The surface this nanobody covers on its target, a DUF4286 family protein from a Bacteroidales bacterium, is made of a stretch of β-strand, the loop leading into it and a neighboring helical region. All structures and binding effects described here are computed estimates that only experiments could confirm.

Target sequence: MLLVNTTYHVAAQSETVWTEWVKQMYIPAVTDSALLVNPKLFRLLVDEEPETKHYALQFEVADLETLEAWFEATGKTLQHSMGQVFKEEVLGFTTLMEQQPL

Starting nanobody: QVQLQESGGGLVQAGGSLRLSCAASGRLHPNAPMGWFRQAPGKEREFVAAINPGIGYIKYVDSVKGRFTISRDNSKNTVYLEMNSLKPEDTAVYYCGAVKSDSLFIGSESDYDYWGQGTQVTVSS

Folding the sequences together gives this model.
């Protein structure tokens, strides 16, 4: 199982609009195929830049091949859509992590 | 605002080596995906190599596999292209590109938001 973690740098003036858009539009669209599942949204408590808020949005995916197939079919278009709506006010950066057995 | 500056181009004999560097200035995220493209005279800009360290992604165009190596110094926001066993068909202007926001798999010219001015690589036979 892979954890797809995207850290979003959100301009403070866009925070409310972005969080509503993510919950109502983006997350449902990402999980529609059932390839990315178990969405979780966190607000980071670190405030390094006062005009910027930080959120982590996480999904689970089976493997890299599945993530790549989803990205080509759906994910690229969705990320482009976020960029069109929010432009420079929201920037995301993804880290991919493999779950280790406990 | 992000600016990209390529260096390390030049004239080299076939079979030789060059190392290109691309330094990013401004507010580029340390893990922002970066890549290299090239454009030969009369041709379209073509993908050469890309790196996204956040997801462990490295890709090369088939014609350079085994000869070129992309790498990144995260502490300096600098990407490198080590070019070995150079051929006359590698002659081109080489461009560095960077992505300002999340694009996981970055093999297309349209995936990139920032571009350098290019550096000329000429491989003589």
């Amino acid at each position: 199982m892979l954890l797809v973690n995207t850290t979003y740098h959100v301009a403070a003036q866009s925070e409310t609009v972005w969080t509503e858009w993510v919950k109502q539009m983006y997350i449902p669209a990402v999980t529609d195929s059932a390839l990315l599942v178990n969405p979780k949204l966190f607000r980071l408590l670190v405030d390094e830049e006062p005009e910027t808020k930080h959120y982590a949005l996480q999904f689970e995916v089976a493997d890299l091949e599945t993530l790549e197939a989803w990205f080509e079919a759906t994910g690229k278009t969705l990320q482009h859509s976020m960029g069109q709506v929010f432009k420079e006010e929201v920037l995301g950066f993804t880290t991919l992590m493999e779950q280790q057995p406990l | 605002q992000v600016q990209l500056q390529e260096s390390g181009g030049g004239l080299v004999q076939a079979g030789g080596s060059l190392r290109l560097s691309c330094a990013a200035s401004g507010r580029l995220h340390p893990n922002a995906p970066m890549g290299w493209f090239r454009q030969a005279p009369g041709k379209e800009r073509e993908f050469v190599a890309a790196i996204n360290p956040g997801i462990g992604y490295i890709k090369y165009v088939d014609s350079v596999k085994g000869r070129f190596t992309i790498s990144r110094d995260n502490s300096k926001n600098t990407v490198y292209l080590e070019m070995n066993s150079l051929k006359p068909e590698d002659t081109a202007v080489y461009y560095c590109g960077a992505v300002k926001s999340d694009s996981l798999f970055i093999g297309s010219e349209s995936d990139y938001d920032y571009w350098g001015q290019g550096t000329q690589v000429t491989v003589s036979s």

Residues are numbered sequentially along each chain, without an antibody numbering scheme. In the starting model, the binder's CDR1 meets target Phe93, CDR2 lies against Thr94 and Leu96, and CDR3 spans the loop at Glu88, the strand and the helical residues from Leu64 to Lys76. Every substitution is in the binder, and each design is compared with the working design, the best one so far.

What does N31I do in CDR1, where the binder's Asn31 has no steady contact with the target?

Prediction: It is expected to help, and it enters the working design. Ile31 rests against target Phe93, probably giving the aromatic ring a nonpolar partner that asparagine could not supply.

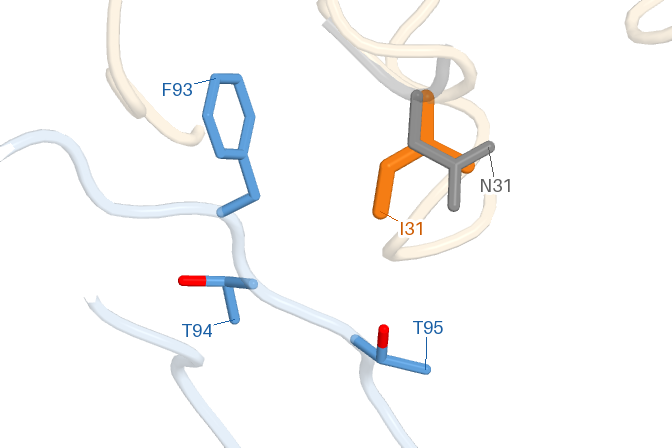
N31I near target Phe93, Thr94 and Thr95, with the old side chain gray, the new one orange and target residues blue. Dashes in these pictures mark polar contacts in a single prediction; a bond that most other predictions lack is treated as absent in the text.

In CDR3, Lys100 forms a salt bridge with target Glu88, while Asp102 hydrogen-bonds to target Thr94 and pairs backbones with Gly92. How do K100S and D102E fare together?

Prediction: The calculation strongly disfavors the pair, so neither is kept. The salt bridge and the Thr94 bond disappear, and binder Ile31 leaves Phe93. Glu102 holds on to target Gly92 and reaches Tyr8 and Gln79, apparently too little compensation. This design cannot apportion the loss between the substitutions.

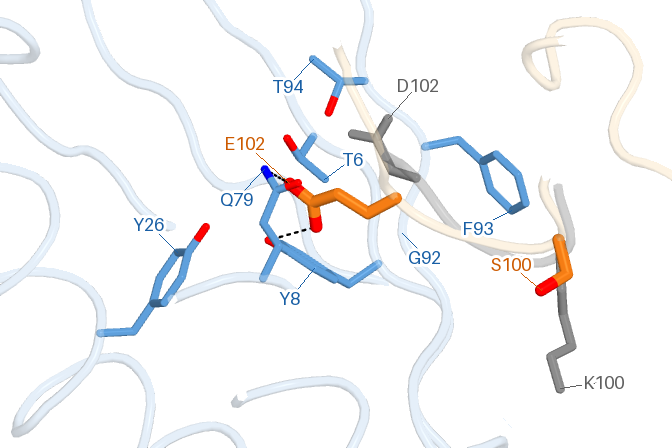
K100S and D102E, with target Tyr8, Gln79, Gly92, Phe93 and Thr94.

What if D102S alone replaces the aspartate that bonds to target Gly92 and Thr94?

Prediction: This design is predicted to bind worse, and Asp102 stays. Serine preserves the backbone pairing with Gly92 but loses the bond to Thr94, suggesting that its short hydroxyl side chain cannot stand in for the carboxylate.

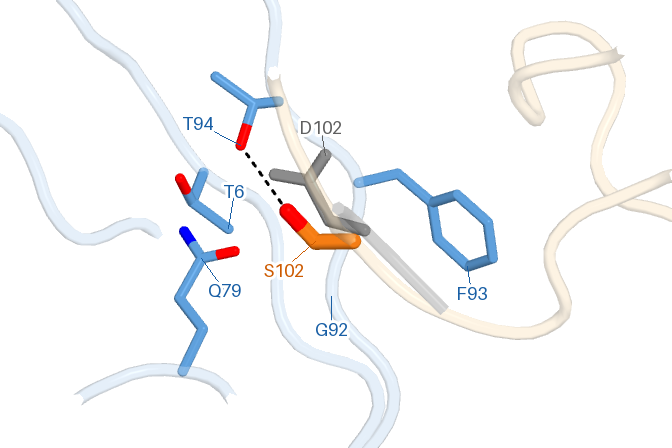
D102S beside target Gln79, Gly92 and Thr94.

Ile55 in CDR2 nestles against target Thr94 and Leu96. What follows from I55M?

Prediction: Methionine is expected to hurt and is set aside. It touches the same residues, so the contacts do not explain the result. Possibly the branched, less flexible isoleucine fits this spot more snugly.

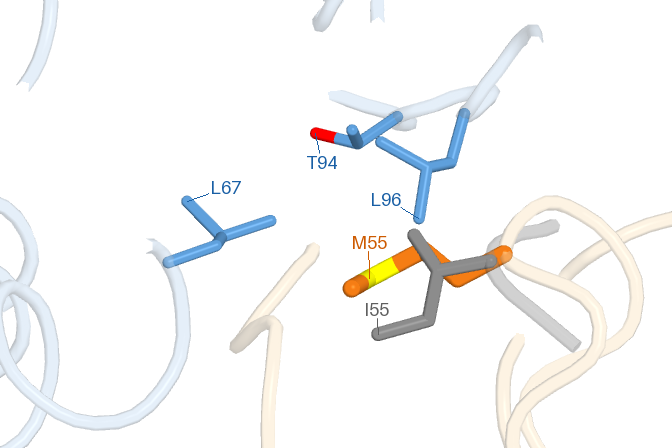
I55M with target Leu67, Thr94 and Leu96.

How does D102I fare, putting a nonpolar side chain where binder Asp102 bonds to target Thr94 and Gly92?

Prediction: It is disfavored by the calculation, leaving the working design unchanged. Ile102 keeps the Gly92 pairing and leans on target Gln79, but its side chain cannot hydrogen-bond to Thr94. As with serine, that missing bond is the likely cost.

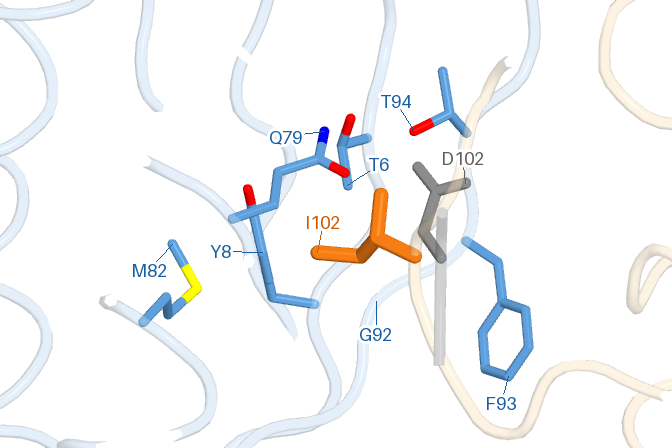
D102I among target Tyr8, Gln79, Gly92 and Thr94.

Phe105 in CDR3 lies across the target's helical Leu64, Leu67, Glu68 and Phe71. What is the effect of F105V?

Prediction: Worse binding is predicted, so Phe105 remains. Of those residues, valine reaches only Phe71. Binder Tyr57 gains a hydrogen bond to Glu68 and binder Leu104 meets Leu67, but these seem not to replace a broad ring on a largely hydrophobic patch.

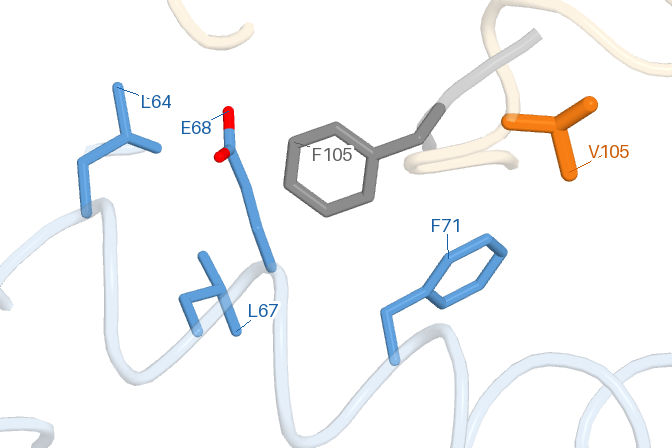
F105V facing target Leu64, Leu67, Glu68 and Phe71.

What happens when K100E reverses the charge of the binder lysine paired with target Glu88?

Prediction: The reversal is expected to hurt and is not adopted. Glu100 touches target Leu91 but sits close to Glu88, probably turning an attraction into a repulsion.

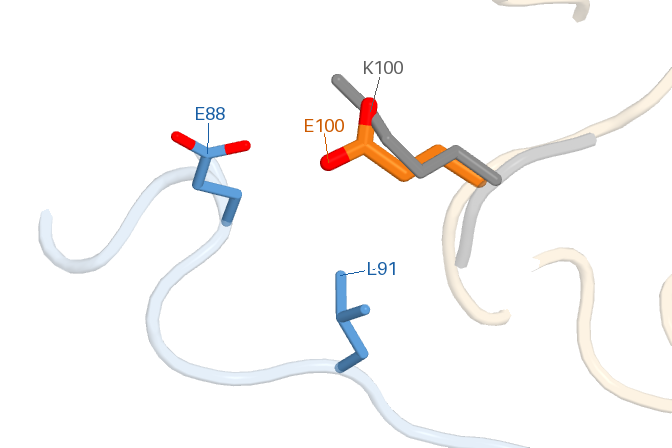
K100E with target Glu88 and Leu91.

Leu104 in CDR3 touches both Phe71 in the target's helical region and Thr94 on its strand. What does L104M do?

Prediction: Computed binding is about the same, and Leu104 is retained. Methionine keeps both contacts and adds target Leu67, while binder Asp102 gains a hydrogen bond to target Gln79. The site appears to accept another nonpolar side chain of similar size, but extra contacts need not bring an advantage.

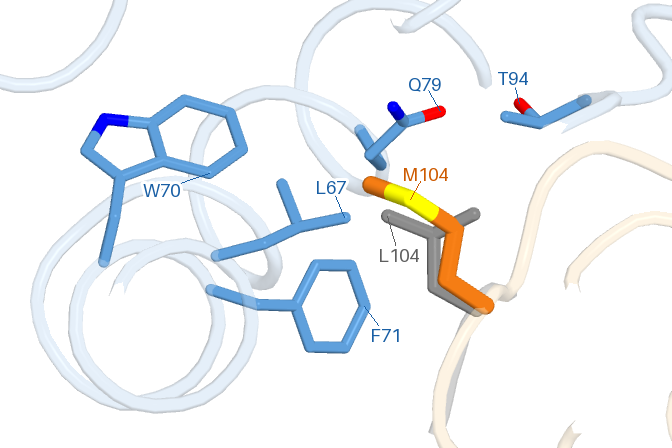
L104M amid target Leu67, Phe71, Gln79 and Thr94.

And what of L104R, at that same leucine between target Phe71 and Thr94?

Prediction: This design is predicted to bind far worse and is dropped. The model finds no reliable placement for the binder, so no new contacts can be described. A plausible cause is the cost of burying a long, charged side chain where leucine and methionine fit.

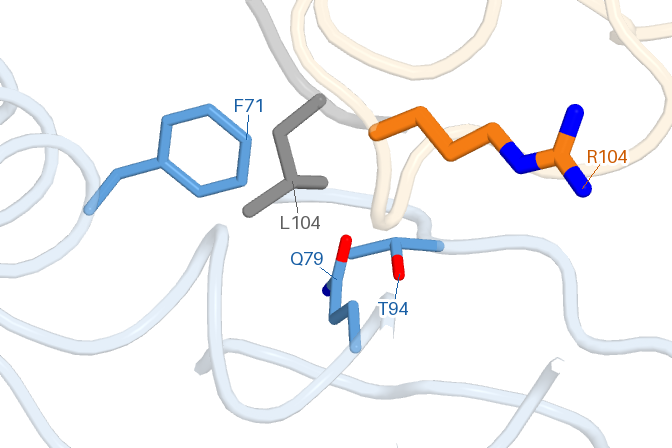
L104R laid onto the working design's pose, with target Phe71, Gln79 and Thr94.

Tyr57 in CDR2 only grazes target Glu68, and Ser103 in CDR3 hardly reaches target Phe71 and Gln79. How do Y57W and S103F fare together?

Prediction: The calculation favors the pair, and both join the working design. Phe103 settles against target Phe71, Lys76 and Gln79, and binder Asp102 gains a hydrogen bond to Gln79. Trp57 still only brushes Glu68. The new packing on the helical surface may explain the gain, but neither substitution is tested alone.

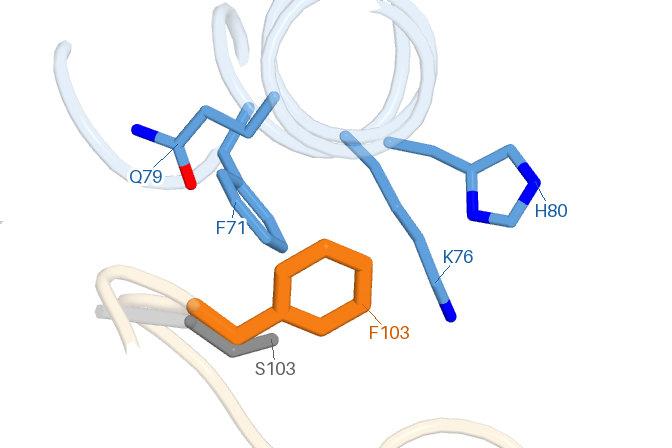
S103F with target Phe71, Lys76, Gln79 and His80.

Gly54 in CDR2 makes a backbone hydrogen bond with the backbone of target Leu96. What comes of G54T?

Prediction: It is expected to hurt greatly, so glycine stays. Thr54 bonds to the backbone of target Thr94 instead, and binder Asp102 also shifts against Thr94. Binder Ile55 loses that residue, and binder Ser101 loses target Leu91 and Gly92. Adding a side chain here seems to disturb the fit all along the strand.

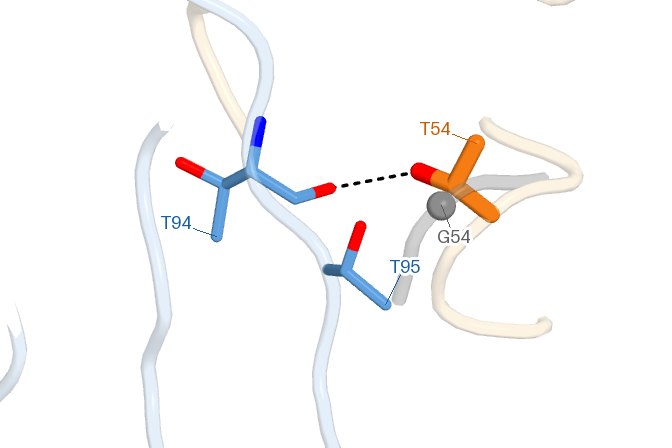
G54T next to target Thr94 and Thr95.

What does Y114F change, given that Tyr114 in CDR3 makes no lasting contact with the target?

Prediction: The calculation is essentially indifferent, and Tyr114 is kept. Phe114 makes no steady contact either, so the hydroxyl probably matters little to the interface.

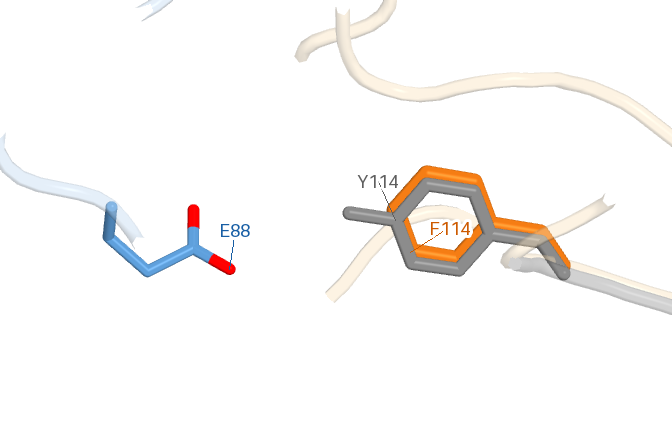
Y114F, shown with target Glu88.

Binder Ile31 rests on target Phe93. How does the design respond to I31G?

Prediction: It is predicted to bind worse, and Ile31 remains. Gly31 has no steady target contact, and binder Asp102 shifts toward target Thr94, giving up its bond to Gln79 and its packing against Gly92. Together with the asparagine result, this suggests that nonpolar bulk against Phe93 is useful.

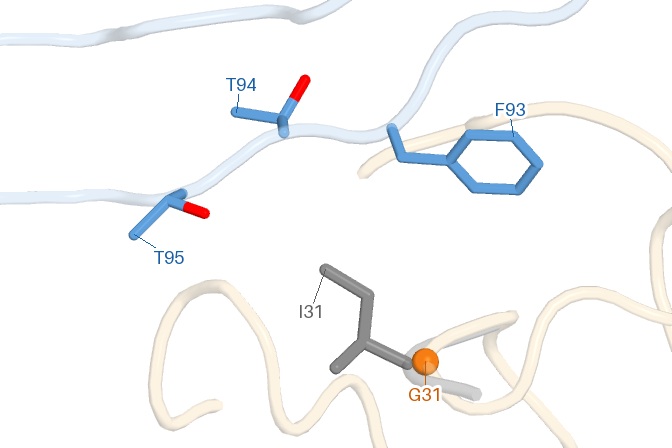
I31G near target Phe93, Thr94 and Thr95.

Binder Gly54 pairs with the backbone of target Leu96, while Ser101 in CDR3 touches target Leu91 and bonds to the Gly92 backbone. What do G54W and S101H do together?

Prediction: Far worse binding is expected, and neither is carried forward. Those contacts vanish as Trp54 lies on target Phe93 and His101 just skims target Gly83. Binder Asp102 loses its bonds to target Gly92 and Gln79, although binder Trp57 gains one to Glu68. The larger residues probably crowd the strand, and either or both could be responsible.

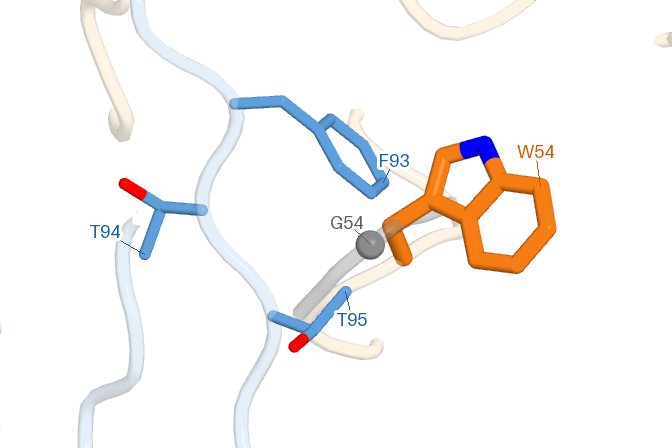
G54W with target Phe93, Thr94 and Thr95.

Ile106 in CDR3 has no steady partner on the target. What is the effect of I106P?

Prediction: Proline is favored by the calculation and becomes part of the working design. It has no steady target contact either, but the backbone of binder Leu104 gains a hydrogen bond to target Gln79. Because proline restricts backbone motion, it may hold the loop in a shape that suits its neighbors.

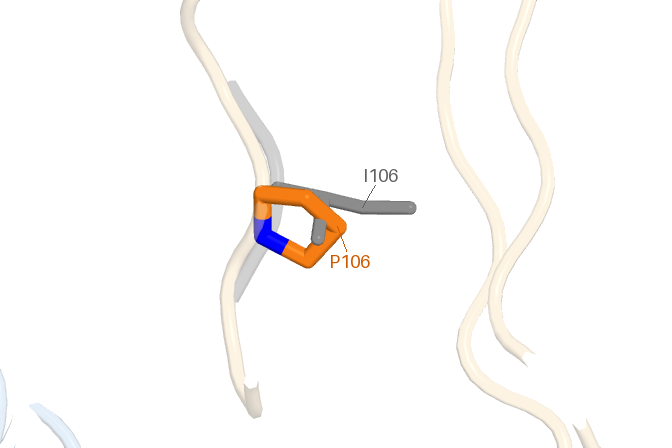
I106P in the binder, with no target residue close enough to be drawn.

How does I55W fare in place of the CDR2 isoleucine lying against target Thr94 and Leu96?

Prediction: It is strongly disfavored by the calculation, so Ile55 stays. Trp55 keeps target Leu96 but trades Thr94 for Leu64. Binder Gly54 loses its backbone bond to Leu96, and binder Lys100 no longer presses against target Glu88. The large ring likely pushes CDR2 out of position.

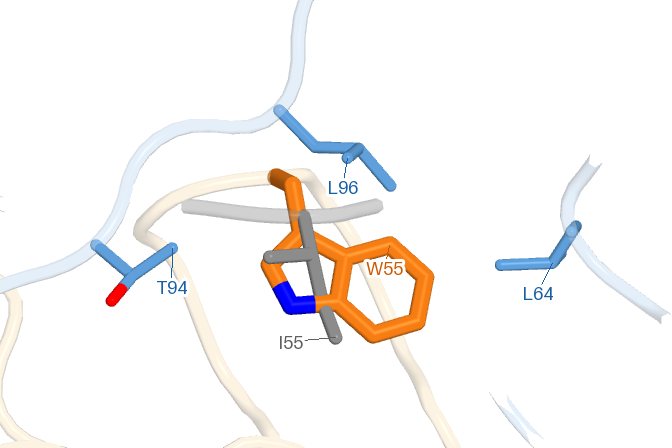
I55W beside target Leu64, Thr94 and Leu96.

His29 in CDR1 sits against target Phe93. What does H29L do?

Prediction: Leucine is expected to hurt, and His29 is retained. Leu29 touches target Leu91 and Gly92 as well as Phe93, while binder Phe103 loses a contact it has by now with target His80. The local contacts do not explain the result, though a flat ring may suit Phe93 better.

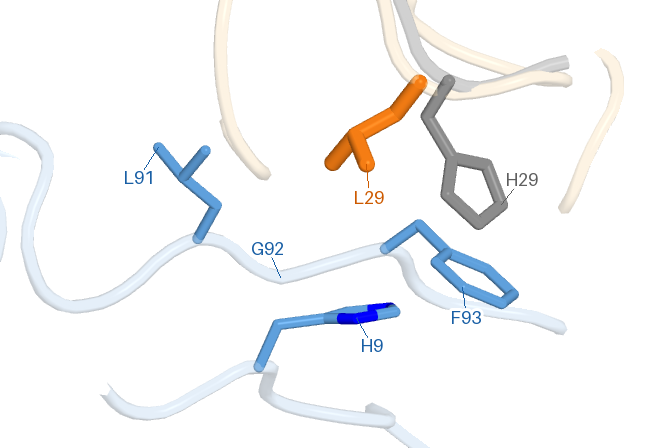
H29L with target His9, Leu91, Gly92 and Phe93.

The best design overall carries N31I, Y57W, S103F and I106P. It is predicted to bind far better than the starting nanobody, and its interface is modelled with confidence.

Final nanobody: QVQLQESGGGLVQAGGSLRLSCAASGRLHPIAPMGWFRQAPGKEREFVAAINPGIGWIKYVDSVKGRFTISRDNSKNTVYLEMNSLKPEDTAVYYCGAVKSDFLFPGSESDYDYWGQGTQVTVSS

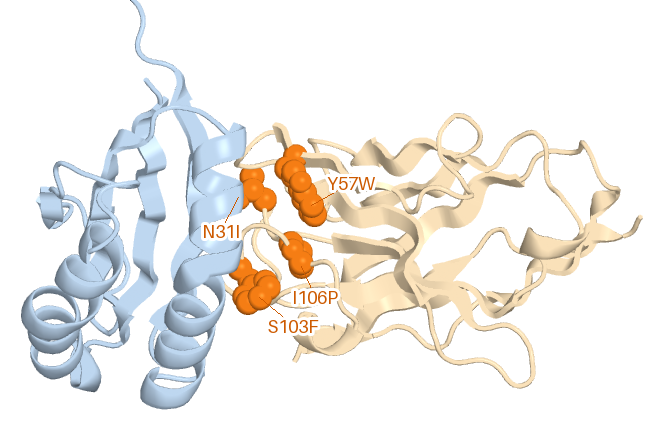
The whole final complex, with the target pale blue, the binder pale orange and the side chains that differ from the start as orange spheres.

Along this target's strand, the predictions favor a close fit to the backbone. That means glycine at binder position 54 to pair with target Leu96, isoleucine at 55, and aspartate at 102 to bond with target Gly92, Thr94 and Gln79. Binder Ser101 also bonds to Gly92, though it is never varied alone. Target Phe93 is best served by histidine at 29 and isoleucine at 31, and target Glu88 by a positive lysine at 100.

On the helical surface around target Phe71, the predictions favor a hydrophobic run in CDR3: Phe103, introduced together with Trp57, then leucine or methionine at 104 and a broad aromatic ring at 105, followed by proline at 106. They argue against adding a side chain at 54, a longer or bulkier one at 55, a negative charge at 100, replacing the aspartate at 102, arginine at 104, and shrinking the nonpolar side chains at 31 or 105.